A surface that mixes strong charges with patches of hydrocarbon poses a double problem: a binder must cover the nonpolar groups without leaving the charged ones deprived of both water and a partner. The bacterial addiction module toxin RelE presents such a surface, approached here by a nanobody. All structures and effects on binding described below come from computation, not from experiment.

The target sequence is: MYSVLYTREAKESIGRLSLKKKRQIKAAVERIACNPAIGKYLTGDLKGLLSYRSGDYRIIYRIYHKEITVIIVTVAHRKDVYK

The starting nanobody is: QVQLVESGGGLVQAGGSLRLSCAASGRTISGYDVGWFRQAPGKEREFVAVVEGGGGDTDYAHSVKGRFTISRDNAKNTVYLQMNSLKPEDTAVYYCAVINLIGPIGNRKYWGQGTQVTVSS

Predicted complex (target, then binder):
Amino acid sequence: MYSVLYTREAKESIGRLSLKKKRQIKAAVERIACNPAIGKYLTGDLKGLLSYRSGDYRIIYRIYHKEITVIIVTVAHRKDVYK
Amino acid sequence: QVQLVESGGGLVQAGGSLRLSCAASGRTISGYDVGWFRQAPGKEREFVAVVEGGGGDTDYAHSVKGRFTISRDNAKNTVYLQMNSLKPEDTAVYYCAVINLIGPIGNRKYWGQGTQVTVSS
């Protein structure tokens, strides 16, 4: 399993969630830690980042293979982009 | 600084089709979510469709689902909206927007200038 670290933005985004949604995100992060390749690579300016979907949320993260570490960059609700 | 130019709008009869294009310059948009929005006179701007940067997943407003298709061509730095079975209620100015999920909330969207779509009965 990869170690998991969170940016300040990710901690703040997760902190605003209900307990049920926090548990959902924790489960998704554990899946990422077990197999970081399950996300989809972003391109262009966002090259090097991955996106993983959990229900209505997307988890944006970066893999550091040498350090066996995943950094969770942000968690966004899918509907936030609709407004 | 990204610049977005929508094109492909015009006048079409109900039941017809149009294909909108959103061409980006100044910055590659391939990693970002890109959406289409529309604003009819006297109404608030509303979501139409989005194509996600990671893997190309799409979503649609209920009112257009099954009739509109969003797609992207990263080699051309362009996003399209294929609009079929058009109805008079689809009449609006259509805008594309590049959506950045990373960074301050106030800088999440960059908008184009819009293209007019008019659907006559």

Residues are numbered sequentially along each chain, not by an antibody scheme. The nanobody's CDR1 lies along the target loop from Thr43 to Leu46. Its Asp33, Glu52, Asp57 and Asp59 face a basic patch formed by target Lys40, Arg53, Arg58 and Arg78, while CDR3 and the framework cover nonpolar residues including target Val81 and Tyr82. Each step is compared with the parent sequence, meaning the best design up to that point.

The first step combines Glu52Ile and Thr58Gln in CDR2, and predicted affinity falls sharply. In the parent, Glu52 forms salt bridges with target Arg53 and Arg58, whereas Thr58 has no steady contact. The variant cannot be placed reliably on the target. Loss of the carboxylate is the likely cause, although the two substitutions are not separated.

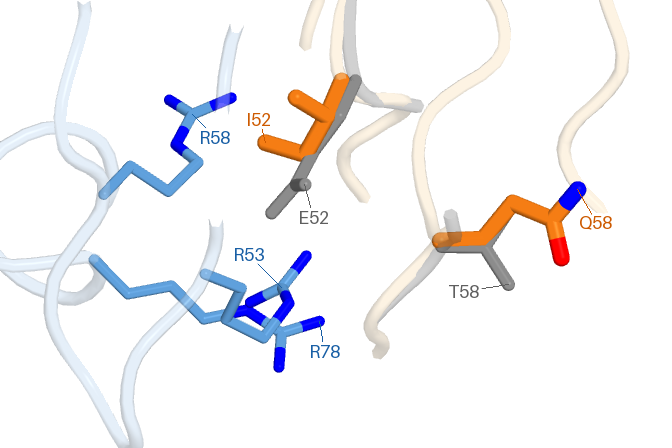
Glu52Ile and Thr58Gln, laid onto the parent's pose near target Arg53, Arg58 and Arg78, with old side chains gray, new ones orange and target residues blue. Each close-up shows one of several predicted models, with close polar atoms joined by dashes; a bond that most other predictions lack is treated as absent in the text.

With Arg27His in CDR1, predicted affinity is lower. Arginine lies against target Asp45 and pairs with its charge; histidine offers a hydrogen bond instead. The lost ion pair might matter, but so might the fit of the ring. A new hydrogen bond from binder Asn107 to the backbone of target Asp80 does not compensate.

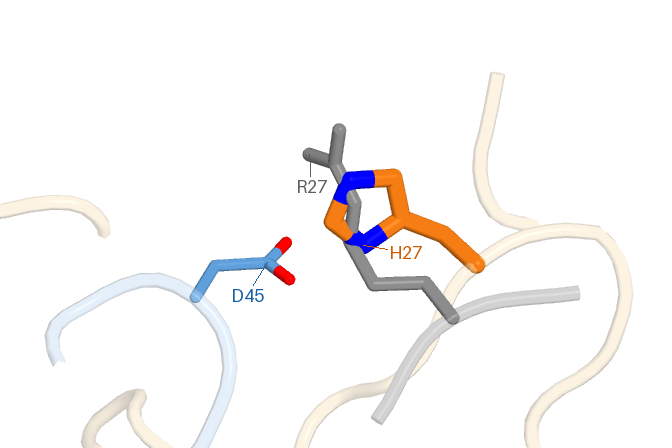
Arg27His beside target Asp45.

Leu101Glu with Gly103Arg, both in CDR3, is predicted to weaken binding greatly, and the binding mode becomes uncertain. Leu101 rests on target Ala76 and Val81, where a carboxylate would probably give up water for little return. Gly103 has no regular partner, and the arginine's share of the effect is unknown.

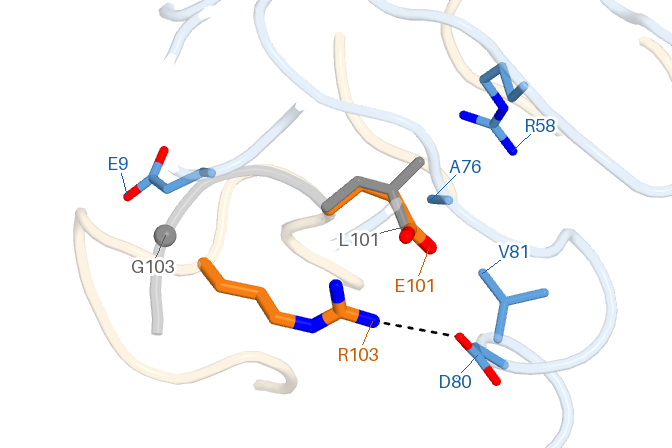
Leu101Glu and Gly103Arg with target Glu9, Arg58, Ala76, Asp80 and Val81.

Gly53Ser in CDR2 is predicted to be damaging. The glycine only grazes target Leu42, and the serine variant has no well-defined placement. Contacts explain little here; the loop may need glycine's small size or backbone freedom.

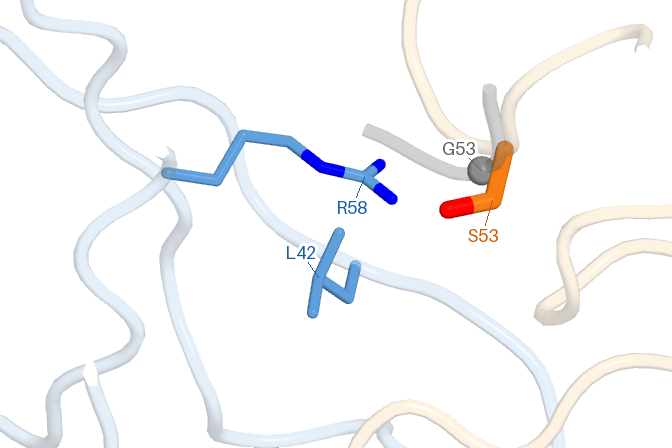
Gly53Ser near target Leu42 and Arg58.

When Tyr32Leu accompanies Glu52Trp, predicted affinity decreases steeply and no dependable complex emerges. One substitution removes the CDR1 ring that lies on target Asp45 and Leu46; the other sets a bulky, neutral indole where a carboxylate meets arginines. Either could be responsible.

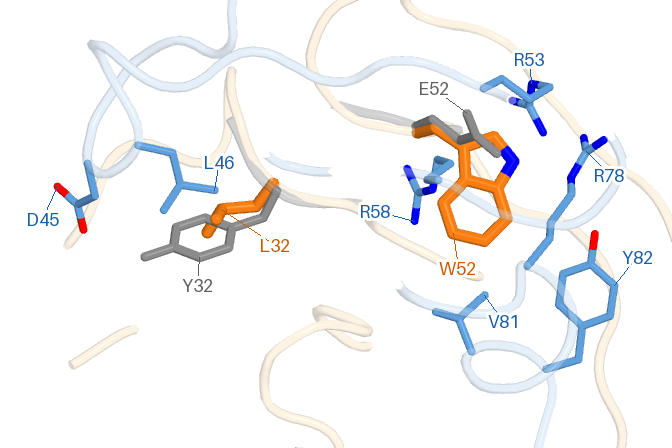
Tyr32Leu and Glu52Trp, laid onto the parent's pose, with target Asp45, Leu46, Arg53, Arg58, Arg78, Val81 and Tyr82.

Tyr32Arg alone is predicted to weaken binding. Arginine could in principle pair with target Asp45, but the variant's position is unresolved. A flexible, charged chain seems a poor replacement for a phenol ring that also covers target Leu46.

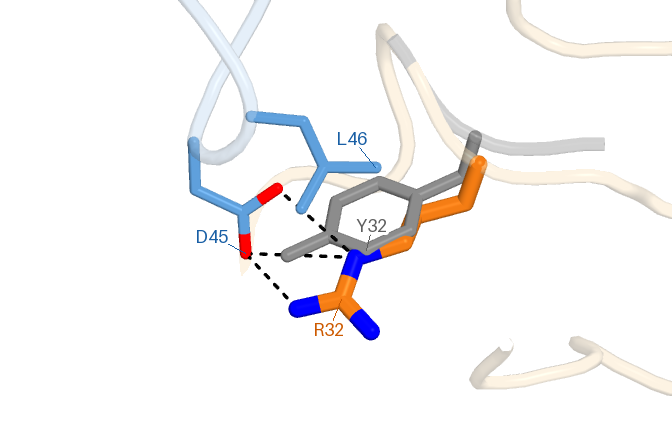
Tyr32Arg beside target Asp45 and Leu46.

For Tyr32Phe together with Leu101Phe, predicted affinity is lower, again without a trustworthy model of the complex. Position 32 keeps its ring but loses its hydroxyl, while position 101 brings a larger, stiffer group to target Ala76 and Val81. Retaining hydrophobic character at both sites appears insufficient.

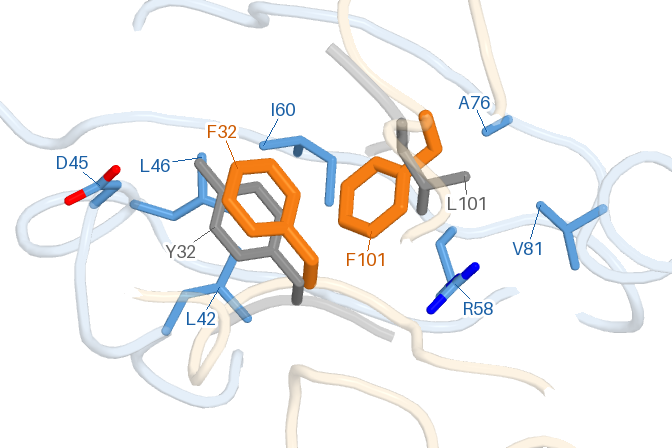
Tyr32Phe and Leu101Phe with target Leu42, Asp45, Leu46, Arg58, Ile60, Ala76 and Val81.

The single substitution Glu52His makes predicted affinity fall and leaves the docking in doubt. Histidine can form hydrogen bonds but cannot supply the negative charge that target Arg53 and Arg58 receive from glutamate. This isolates position 52 and suggests that polarity alone is not enough.

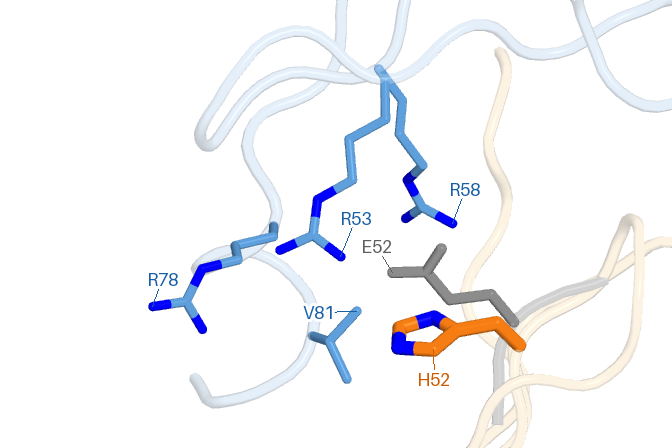
Glu52His among target Arg53, Arg58, Arg78 and Val81.

Ile99Val shortens a CDR3 side chain by one carbon, and predicted affinity decreases. Valine still touches target Val81, but the surroundings shift. Binder Asp33 and Lys109 now meet Val81, and Lys109 bonds to the backbone of target Asp80. Meanwhile, binder Leu101 loses its packing against Val81, Glu52 against Arg58, and Arg27 against Asp45. The extra carbon may help keep the wider interface seated.

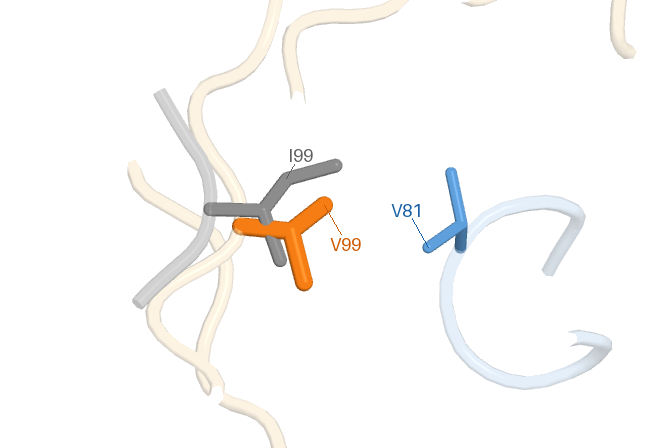
Ile99Val against target Val81.

Asp33Glu in CDR1 is predicted to be severely damaging, with no clear binding geometry. Aspartate forms a salt bridge with target Arg58, and glutamate has the same charge on a longer arm. The inference is that this ion pair has little room for an added methylene.

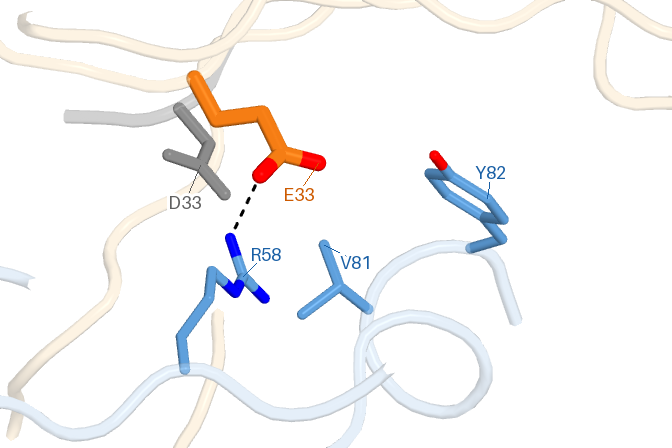
Asp33Glu near target Arg58, Val81 and Tyr82.

Pairing Ser30Thr with Tyr32Glu lowers predicted affinity and leaves the arrangement unsettled. Ser30 hydrogen-bonds to target Thr43, and threonine keeps the hydroxyl while adding a methyl. Glutamate at 32 removes the ring and could repel target Asp45, making it the likelier, though unproven, cause.

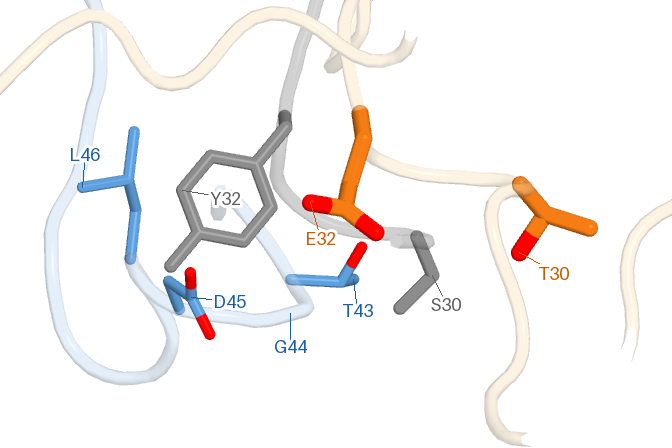
Ser30Thr and Tyr32Glu along target Thr43, Gly44, Asp45 and Leu46.

With Ser30Gln and Gly31Leu, predicted affinity is much lower, and the variant finds no convincing fit. Both original residues use their backbones to hydrogen-bond with target Thr43. Such bonds require a close approach, which larger side chains plausibly obstruct.

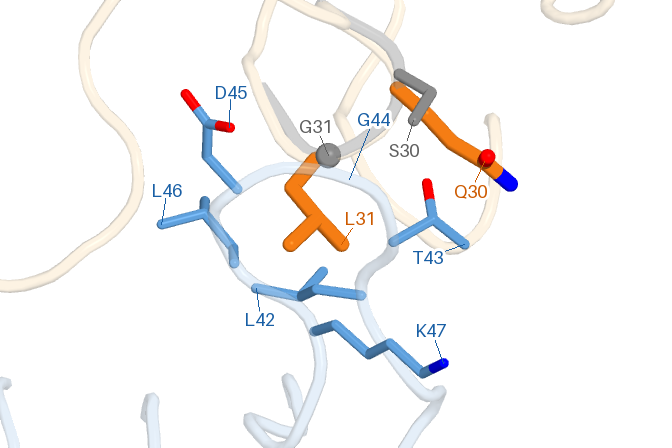
Ser30Gln and Gly31Leu, laid onto the parent's pose, along the target loop from Leu42 to Lys47.

Ile105Lys in CDR3 is predicted to strengthen binding. Isoleucine has no persistent contact, and lysine just reaches target Glu12. So faint a contact hardly explains the result, but exchanging an unused hydrophobic group for a positive charge near acidic residues may help. This variant becomes the parent sequence.

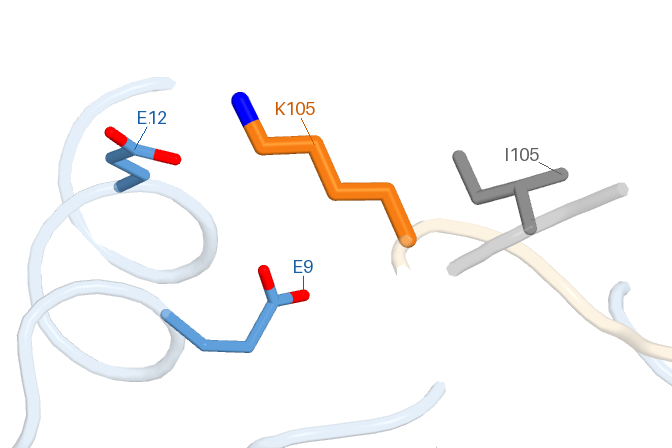
Ile105Lys near target Glu9 and Glu12.

On this background, Gly53Ser plus Leu101Phe causes predicted affinity to fall steeply, with no reliable orientation. Gly53 lightly brushes target Leu42 and Arg58, and Leu101 still covers Ala76 and Val81. The serine is already unfavorable alone in the earlier parent; the phenylalanine may add crowding, but it is never tested by itself.

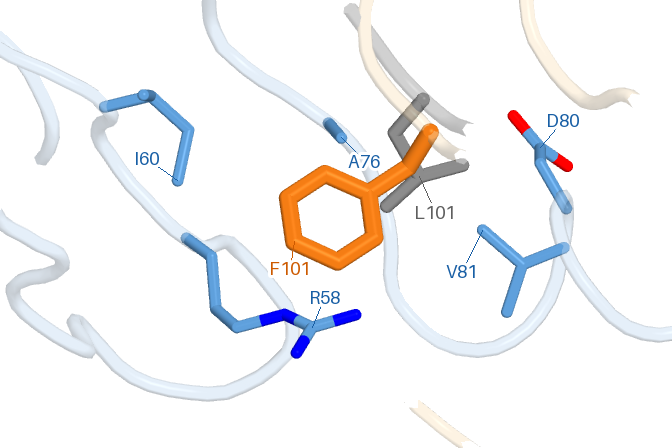
Leu101Phe with target Arg58, Ile60, Ala76, Asp80 and Val81.

Ile102Val with Gly103Lys, in CDR3, is predicted to be advantageous. Ile102 touches target Ile60 in the current parent, whereas valine settles against Leu46 and Val73, and the backbone of binder Leu101 gains a hydrogen bond to target Thr74. Lys103, like the glycine, has no steady partner. The loop may sit better against the target's strand, though neither substitution can take sole credit. Both pass into the parent sequence.

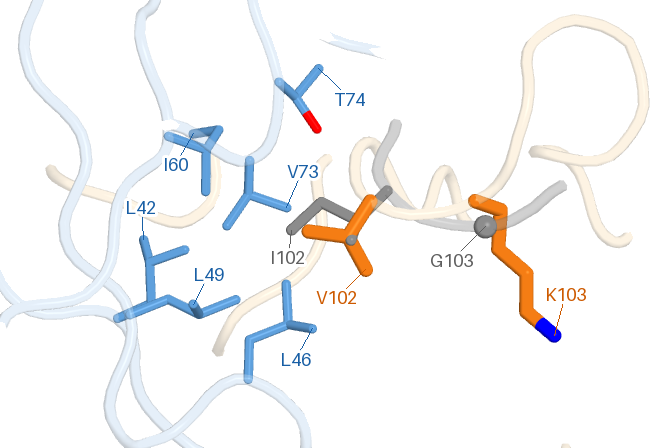
Ile102Val and Gly103Lys with target Leu42, Leu46, Leu49, Ile60, Val73 and Thr74.

Glu52His, now made in this parent, lowers predicted affinity. Histidine still lies against target Arg58 and hydrogen-bonds to it, but the salt bridges from position 52 to Arg53 and Arg58 are gone. Binder Asp59 also loses its salt bridge to target Arg78 and its hydrogen bond to Tyr82, suggesting that the glutamate supports a larger polar network.

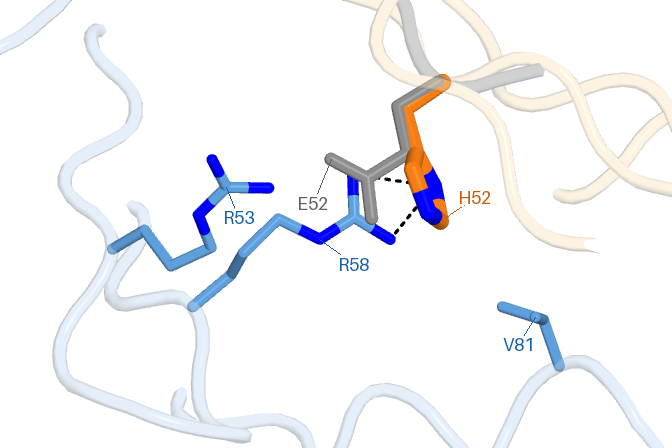
Glu52His near target Arg53, Arg58 and Val81.

With Arg27Ser, predicted affinity rises. Serine trades the salt bridge and packing against target Asp45 for a hydrogen bond. The backbone of binder Thr28 now also bonds to Asp45, and Gly31 gains a backbone-to-backbone bond with target Thr43. Since histidine also hydrogen-bonds to Asp45 yet fares worse than arginine, serine's advantage probably lies in its small size, which could let the loops draw together. The substitution is kept.

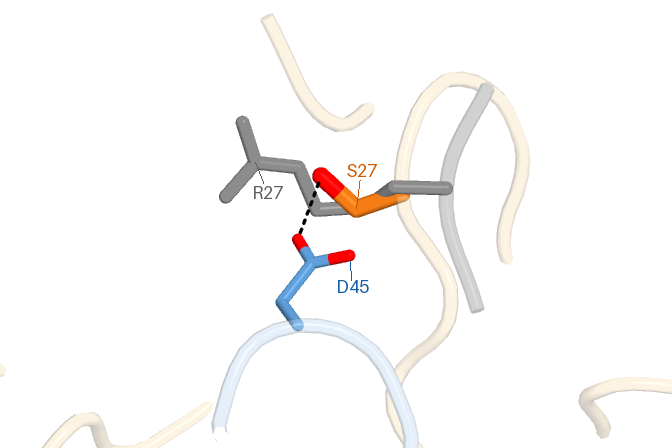
Arg27Ser beside target Asp45.

The best design overall carries Arg27Ser, Ile102Val, Gly103Lys and Ile105Lys. Its predicted affinity is far higher than that of the starting nanobody, and its interface is modelled with confidence.

Its sequence is: QVQLVESGGGLVQAGGSLRLSCAASGSTISGYDVGWFRQAPGKEREFVAVVEGGGGDTDYAHSVKGRFTISRDNAKNTVYLQMNSLKPEDTAVYYCAVINLVKPKGNRKYWGQGTQVTVSS

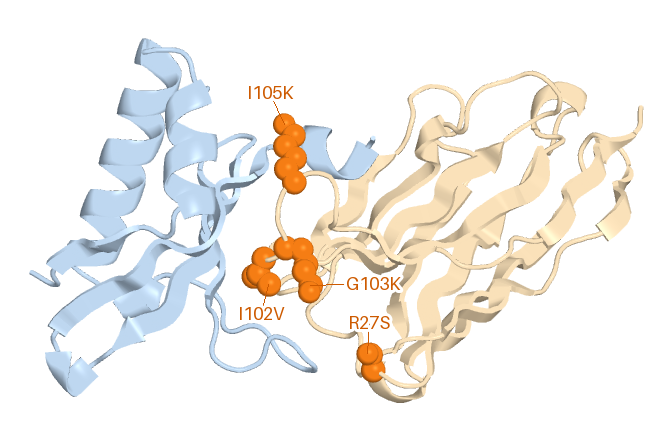
The final complex, with the target pale blue, the binder pale orange and side chains that differ from the start as orange spheres.

The predictions favor, first, precisely placed carboxylates against RelE's arginines. In the final model, binder Asp33 meets Arg58, Glu52 reaches Arg53, Arg58 and Arg78, Asp57 meets Arg53, and Asp59 meets Arg78. Neutralizing position 52 and lengthening position 33 are both disfavored.

Along target Thr43 to Leu46, they favor a close-fitting CDR1, with small residues at 27, 30 and 31, backbone hydrogen bonds, and tyrosine at 32. Every variant that replaces this tyrosine, or Gly53 in CDR2, has lower predicted affinity.

The nonpolar surface suits aliphatic groups of matched size: binder Ile99 on target Val81, Leu101 on Ala76 and Val102 on Val73. Shortening position 99 is disfavored, as are the variants with a charge or a ring at 101. Framework Phe37 and Phe47 cover target Tyr82 but remain untested. Finally, positive charge is accommodated in the outer part of CDR3, where Lys105 and Arg108 pair with target Asp80 in the final model, although Lys105 also lies close to the like charge of target Arg16.